# Tuning a nanobody against an Acinetobacter GIY-YIG protein

The starting design is a 118-residue nanobody, modelled against a mostly helical face of a GIY-YIG nuclease family protein from Acinetobacter.

Target sequence, possibly a single domain of the protein: MAFYTVTYDLNKKKDYAKFQEGIVKVSSNRYVKCTLSQYVIQSSLTATQIRMALHGFADNDDSILVLKLDIREWSYVNLPETVPNWLQKATNVGN

Starting nanobody: QVQLVETGGGLVQPGGSLKLSCAASGSDFDDLLMGWYRQAPGKQRELVATMFGESSEISEDSVKGRFTISRDNAKNTVYLQMNSLKPEDTAVYYCNAIDLGGGGRNYWGQGTQVTVSS

Predicted starting complex, target first:
């Protein structure tokens, strides 16, 4: 299992519900939505596999970036409390 | 449980073609992230191609333009069309499936030998 951030732009259809369906599948429901355009997920897949699968839930011209994370330290401002709560629980690290 | 059955390997001369097939069963084919890997003697297994839904990608630079991945949804099968084969393409080719509906579980076929030799 590893942590990833997924950053995306949906251009034409903007079917965010379908894209979230992809997030659920690639993460086995282990995710948090940080902003309108970013998730943090936990997955046993590689970044390439995550990107390939998520593209199937998006349009051909949509942008997707997947980065592997080492979540040992974080800082935030003006995010939903679900974000730091999820990060603390998933990493077992308090901030 | 996903089961994968590979066919289509064999001996072929340089410049020849082969079409590999991998039939999948035991899960929803639309939820499978499919891949072809190959392993040459003494080398690590390497990713050749991936496919999910209608999206596909050839991952190995040395085979781009020569190999194509495709699918037949009615047969729950993915194919690897290999053209302009070279001796360095000699390997055991493995079908892989990741079941996104089943928690991302990984399944492998038995492998099929491809030998490119004069």
């Amino acid at each position: 299992m590893a942590f990833y951030t997924v950053t995306y732009d949906l251009n034409k259809k903007k079917d965010y519900a379908k894209f979230q369906e992809g997030i659920v599948k690639v993460s086995s429901n282990r995710y948090v939505k940080c902003t309108l355009s970013q998730y943090v997920i936990q997955s046993s897949l590689t970044a390439t596999q995550i990107r390939m699968a998520l593209h199937g839930f998006a349009d051909n011209d949509d942008s997707i970036l997947v980065l592997k994370l080492d979540i040992r330290e974080w800082s935030y401002v003006n995010l939903p409390e679900t974000v730091p709560n999820w990060l603390q629980k998933a990493t077992n690290v308090g901030n | 449980q996903v089961q994968l059955v590979e066919t289509g390997g064999g001996l072929v001369q340089p410049g020849g073609s082969l079409k590999l097939s991998c039939a999948a069963s035991g899960s929803d084919f639309d939820d499978l992230l499919m891949g072809w890997y190959r392993q040459a003697p003494g080398k690590q297994r390497e990713l050749v191609a991936t496919m999910f839904g209608e999206s596909s990608e050839i991952s190995e630079d040395s085979v781009k333009g020569r190999f194509t991945i495709s699918r037949d949804n009615a047969k729950n099968t993915v194919y690897l069309q290999m053209n302009s084969l070279k001796p360095e393409d000699t390997a055991v080719y493995y079908c892989n499936a990741i079941d996104l509906g089943g928690g991302g579980r990984n399944y492998w076929g038995q492998g099929t030998q491809v030998t490119v030799s004069s």

Residues are numbered sequentially along each chain, not by an antibody scheme. All three binding loops meet the target. In CDR1, Asp31 forms a salt bridge with target Lys25, and Leu33 rests against target Gln49. In CDR2, Phe52 covers target Ala53, Gly56 and Phe57, while Glu57 pairs with target Arg51 and lies against target Met52. In CDR3, Ile98 contacts target Leu45 and Gln49.

Every structure and outcome here is a computed view of the interface, and none comes from a laboratory measurement. Each mutant is made from the running best, which at first is the starting design.

## E57D+L100A+G103S

This mutant shortens Glu57, the partner of target Arg51 and Met52, and changes two CDR3 residues. Leu100 grazes target Lys25, Leu45 and Ala53, and Gly103 just reaches target Ser28. The mutant's affinity is estimated to be far lower than that of the running best.

Its position on the target is uncertain, so no new contacts can be assigned. Aspartate may be too short to maintain the salt bridge, but the three effects cannot be separated.

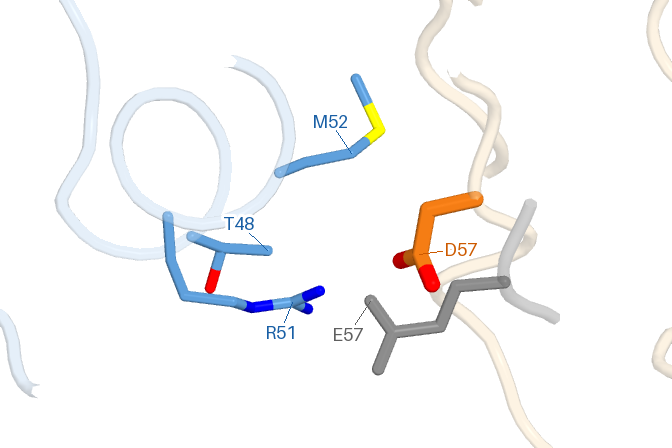
E57D beside target Thr48, Arg51 and Met52, with the old side chain in gray, the new one in orange and target residues in blue. Here and below, any dashes link polar atoms that lie close in one sampled model; a bond that most other predictions lack is treated as absent in the text.

## L100D

Here only Leu100 changes, placing a carboxylate where leucine brushes target Lys25, Leu45 and Ala53. Relative to the running best, L100D is predicted to make the interaction much weaker.

Again, no reliable binding arrangement emerges. Despite the nearby lysine, this site may need a nonpolar side chain, since drawing a charge out of water is costly.

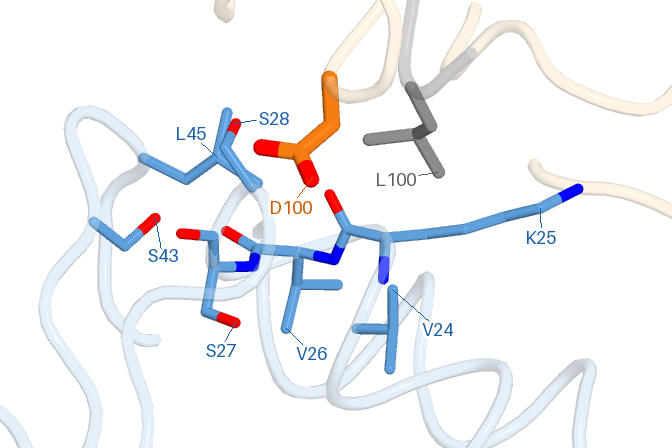
L100D laid onto the earlier design's pose, near target residues including Lys25, Val26, Ser28 and Leu45.

## F52N

Phe52, whose ring lies over target Ala53, Gly56 and Phe57, becomes a small, polar asparagine. The prediction for F52N is poorer binding.

The mutant cannot be placed with confidence. Alanine and glycine leave a shallow surface on a helix, and an amide probably covers it less well than a broad ring does.

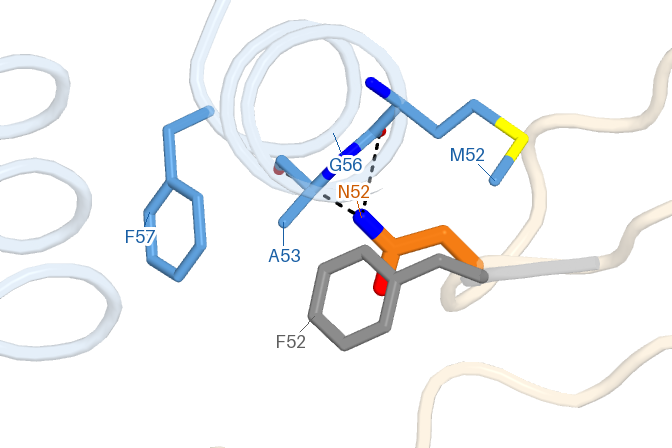
F52N beside target Met52, Ala53, Gly56 and Phe57.

## F52V

Valine keeps position 52 nonpolar but offers less surface to target Ala53, Gly56 and Phe57. Modelling F52V suggests poorer binding to the target.

Val52 reaches only target Ala53, which binder Leu100 now also presses against. Binder Glu57 loses target Met52, and binder Ile98 loses target Leu45. Hydrophobic character alone appears insufficient here.

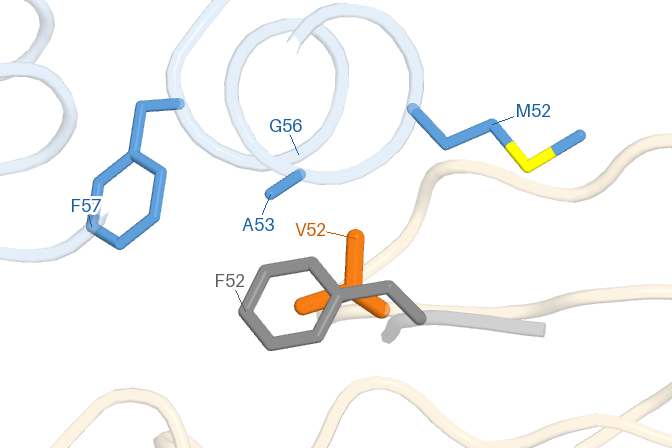
F52V with target Met52, Ala53, Gly56 and Phe57.

## D31G

This substitution removes the Asp31 side chain, which pairs with target Lys25. The D31G mutant's affinity is estimated to be lower than that of the running best.

Gly31 makes no lasting contact with the target. The missing salt bridge is the simplest explanation, although glycine may also loosen CDR1. The starting design remains the running best.

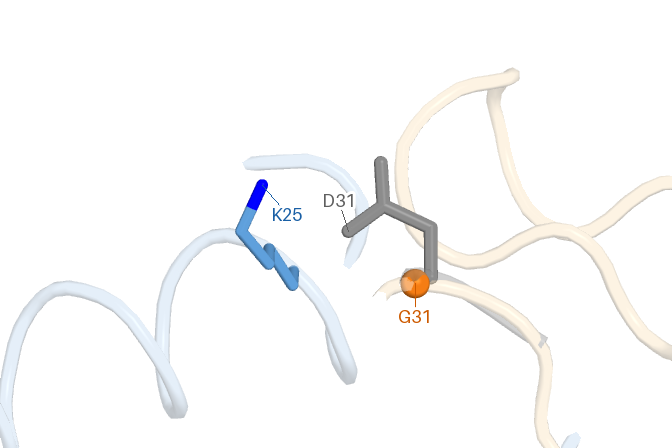
D31G next to target Lys25.

## G53R

Binder Gly53, in CDR2, has no persistent target contact and is replaced by arginine. Relative to the running best, G53R is predicted to strengthen the interaction, and it is carried forward.

Arg53 hydrogen-bonds to the backbone of target Gly56 and lies against both that residue and target Phe57. It also approaches the positive charge of target Lys25. The added contacts seem to outweigh any repulsion, illustrating how arginine can supply both a packing surface and hydrogen-bond donors.

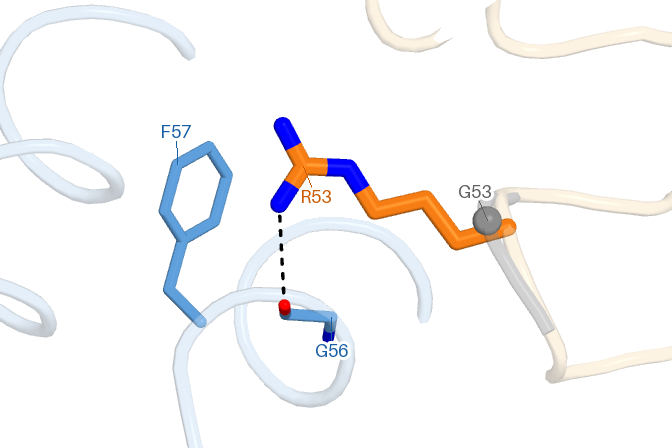
G53R beside target Gly56 and Phe57.

## G103T

In the running best, the backbone of Gly103 hydrogen-bonds to target Ser28. Threonine introduces a branched side chain at this point in CDR3. The computed result for G103T is poorer binding.

The hydrogen bond disappears, Thr103 only skims target Ser44, and binder Arg53 loses its packing against target Gly56. The loop may depend on a backbone shape that glycine adopts more easily.

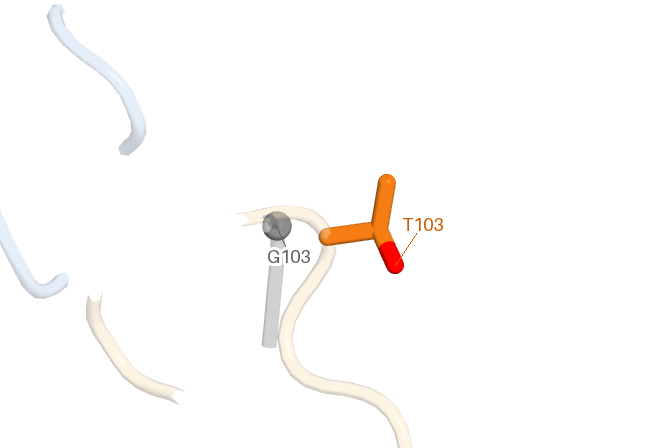
G103T with the old binder laid onto the new pose and no target residue close enough to be drawn.

## S55V

Ser55, in CDR2, lightly touches target Met52 and His55. Valine makes this position larger and nonpolar. Modelling S55V suggests better binding, so the running best becomes G53R+S55V.

Val55 settles against both target residues. Its methyl groups probably fit the methionine chain and histidine ring better than a small hydroxyl does, turning a marginal contact into useful packing.

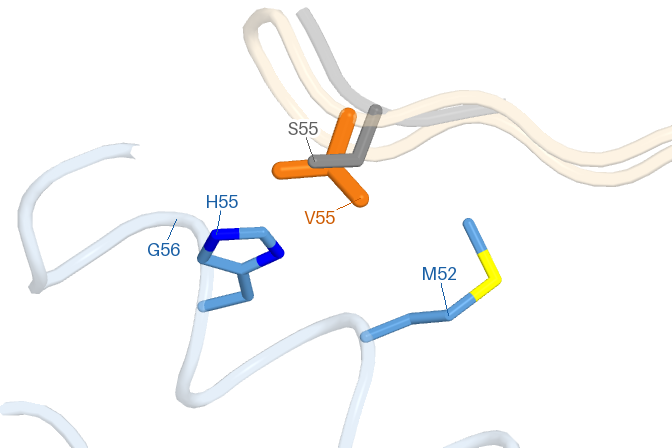
S55V beside target Met52, His55 and Gly56.

## L33S

Leu33, which rests on target Gln49, becomes serine. The L33S mutant's affinity is estimated to be far below that of the running best.

Ser33 holds no consistent contact. Elsewhere, binder Leu100 packs against target Lys25 and Ala53, and binder Arg53 comes near the like charge of target Lys18. Position 33 probably needs enough bulk to reach the target helix, and the extra Leu100 contacts do not appear to compensate.

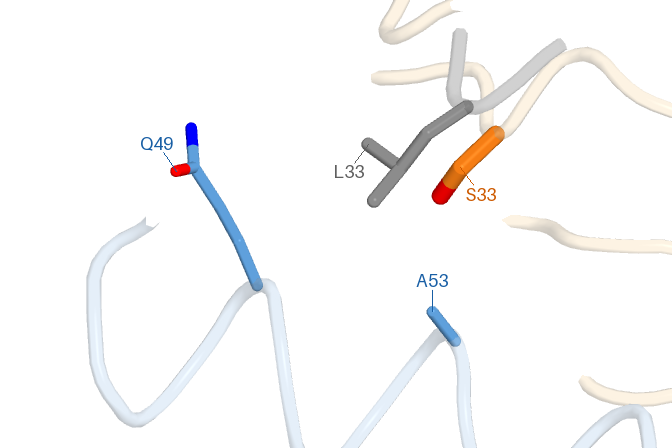
L33S near target Gln49 and Ala53.

## D31G+L33F+L100M

This mutant changes Asp31, paired with target Lys25; Leu33, against target Gln49; and Leu100, at the fringe of target Lys25, Leu45 and Ala53. Relative to the running best, the combination is predicted to make the interaction much weaker.

Gly31 loses the salt bridge, and binder Arg53 is no longer close to target Lys25. Phe33 contacts target Gln49 and Met52, while Met100 contacts target Val26 and Leu45. D31G, unfavorable alone in the starting design, is a likely contributor, but the effects of the other two remain unresolved.

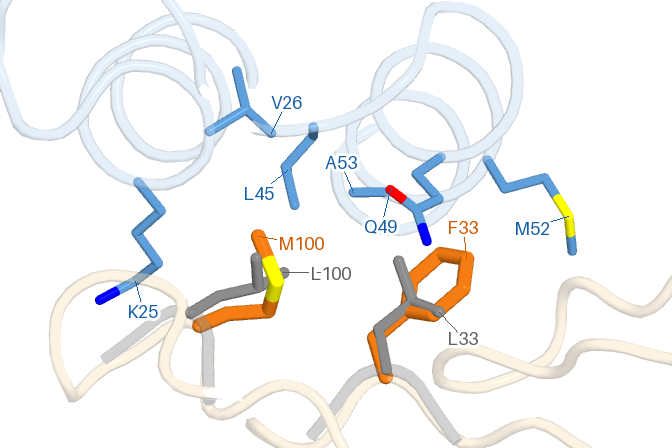
L100M and L33F among target Lys25, Val26, Leu45, Gln49, Met52 and Ala53.

## G102S

Gly102, a CDR3 residue without a regular target partner, becomes serine. The prediction for G102S is essentially unchanged binding, and the running best stays as it is.

Ser102 does not engage the target either. This part of the loop apparently has room for a small polar side chain.

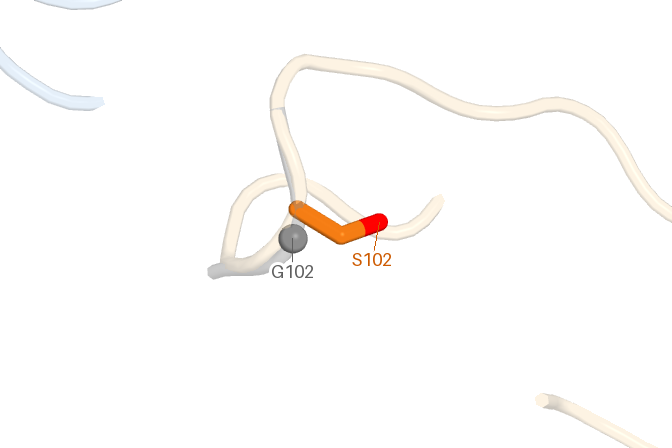
G102S, with no target residue near enough to be drawn.

## L33F+G102S+R105P

Of the three binder residues replaced here, only Leu33 has a steady target contact, with Gln49. Gly102 and Arg105 both lie in CDR3. Modelling the combination suggests better binding, and all three substitutions join the running best.

Phe33 spans target Gln49, Met52 and Ala53, while Ser102 and Pro105 make no lasting contact. Binder Gly103 regains its backbone hydrogen bond to target Ser28, and binder Arg53 approaches target Lys18. The broader ring may help, and proline may restrain CDR3 in a useful shape. G102S is neutral alone, but neither of the others is tested separately, so the gain belongs to the set.

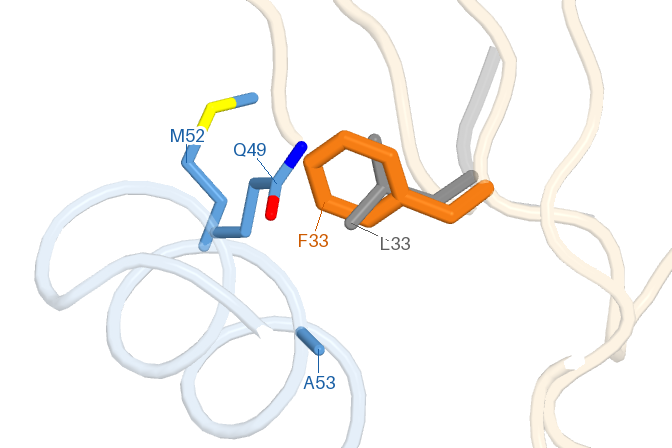
L33F beside target Gln49, Met52 and Ala53.

## F52W

Tryptophan enlarges the ring system at position 52, where phenylalanine covers target Ala53, Gly56 and Phe57. The F52W mutant's affinity is estimated to be far lower than that of the running best.

Trp52 contacts target Ala53 and Phe57 and hydrogen-bonds to the backbone of that alanine, but no longer covers target Gly56. Binder Arg53 loses both its hydrogen bond and its packing with that glycine, and is no longer near target Lys18. The larger ring probably disturbs the fit of its neighbor.

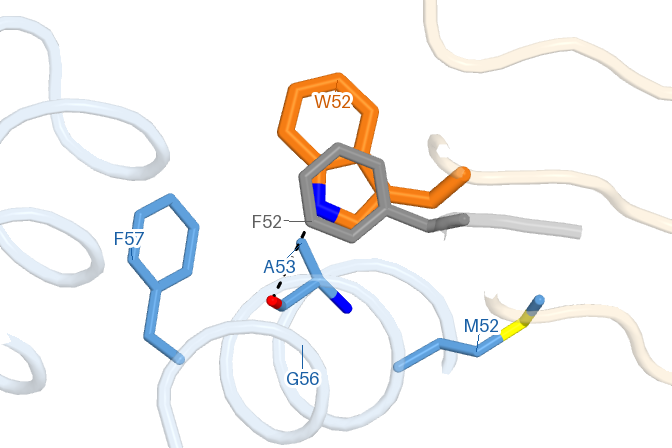
F52W near target Met52, Ala53, Gly56 and Phe57.

## F52L

Leucine replaces the flat Phe52 ring over target Ala53, Gly56 and Phe57 with a branched aliphatic group. Relative to the running best, F52L is expected to weaken the interaction greatly.

Leu52 keeps the same partners, but its neighbors rearrange. Binder Arg53 trades its hydrogen bond and packing at target Gly56 for a salt bridge with target Glu21, and binder Val55 shifts from target Met52 to Gly56. Together with the asparagine, valine and tryptophan mutants, this suggests that the particular shape of phenylalanine helps seat CDR2.

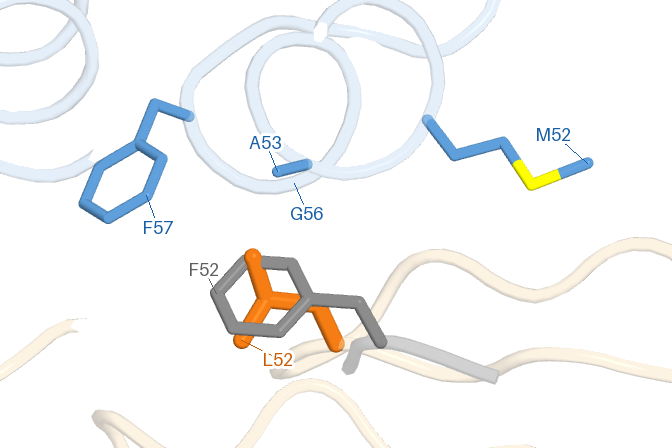
F52L with target Met52, Ala53, Gly56 and Phe57.

## V55D

Val55, which sits against target Met52 and His55, becomes a negatively charged aspartate. The computed result for V55D is much poorer binding.

Asp55 hydrogen-bonds to target His55 but gives up the packing against both residues. The polar bond probably cannot repay the lost nonpolar contact and the cost of partly burying a charge.

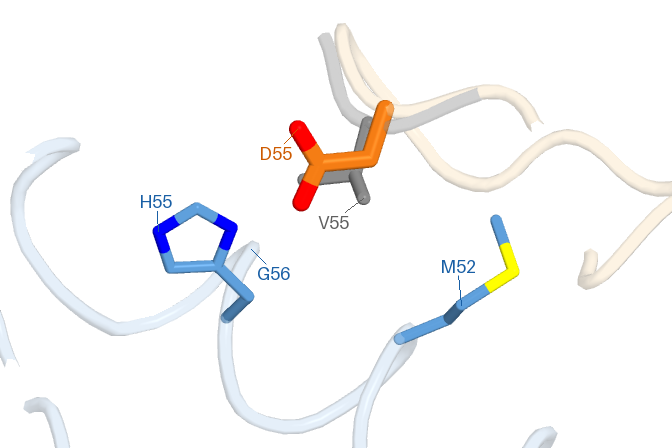
V55D beside target Met52, His55 and Gly56.

## V55A

Alanine keeps position 55 nonpolar while trimming the branches that valine presents to target Met52 and His55. Modelling V55A suggests much poorer binding.

Ala55 only grazes target Met52, and binder Arg53 is no longer close to target Lys18. Since serine, aspartate and alanine all fall short of valine, this site seems to need nonpolar bulk.

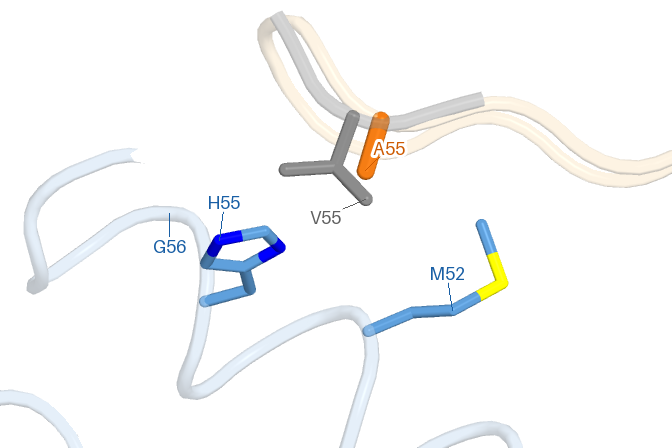
V55A near target Met52, His55 and Gly56.

## The overall best: L33F+G53R+S55V+G102S+R105P

Final nanobody: QVQLVETGGGLVQPGGSLKLSCAASGSDFDDLFMGWYRQAPGKQRELVATMFREVSEISEDSVKGRFTISRDNAKNTVYLQMNSLKPEDTAVYYCNAIDLGSGGPNYWGQGTQVTVSS

This design is predicted to bind far better than the starting nanobody, and its interface is modelled with confidence.

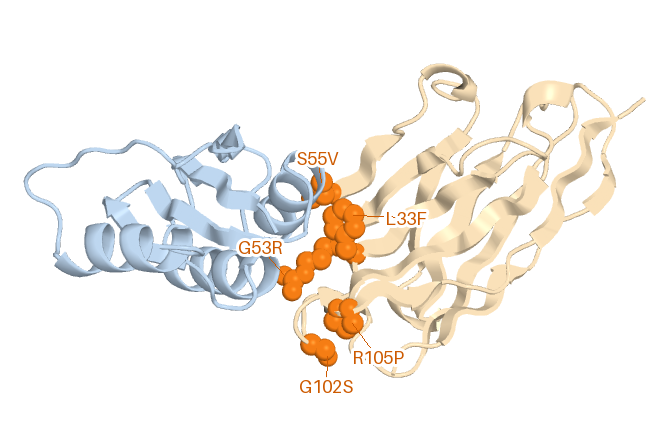
The whole final complex, with the target in pale blue, the binder in pale orange and the side chains that differ from the start as orange spheres.

## What this target wants from a binder

The predictions favor close, largely nonpolar coverage of the target's helical surface from Gln49 to Phe57, with CDR2 doing much of the work. They favor phenylalanine at binder position 52 over target Ala53, Gly56 and Phe57, arginine at 53 to reach the backbone of target Gly56, and valine at 55 against target Met52 and His55. Position 33 appears to need a large hydrophobic side chain, although the advantage of phenylalanine over leucine is never isolated. Binder Thr50 and Ile98 extend the packing to target Met52 and Leu45, respectively.

Around this patch, the preferred design keeps binder Asp31 paired with target Lys25 and binder Glu57 with target Arg51, though Glu57 is never changed alone. It also keeps Gly103, whose backbone bonds to target Ser28, and Leu100, despite that residue's light contacts. Position 102 accepts glycine or serine.

The predictions argue against shrinking positions 33 or 55, placing aspartate at 55 or 100, removing the acid at 31, and putting threonine at 103. They also disfavor every tested replacement for Phe52, including one that touches the same target residues and one that adds a hydrogen bond.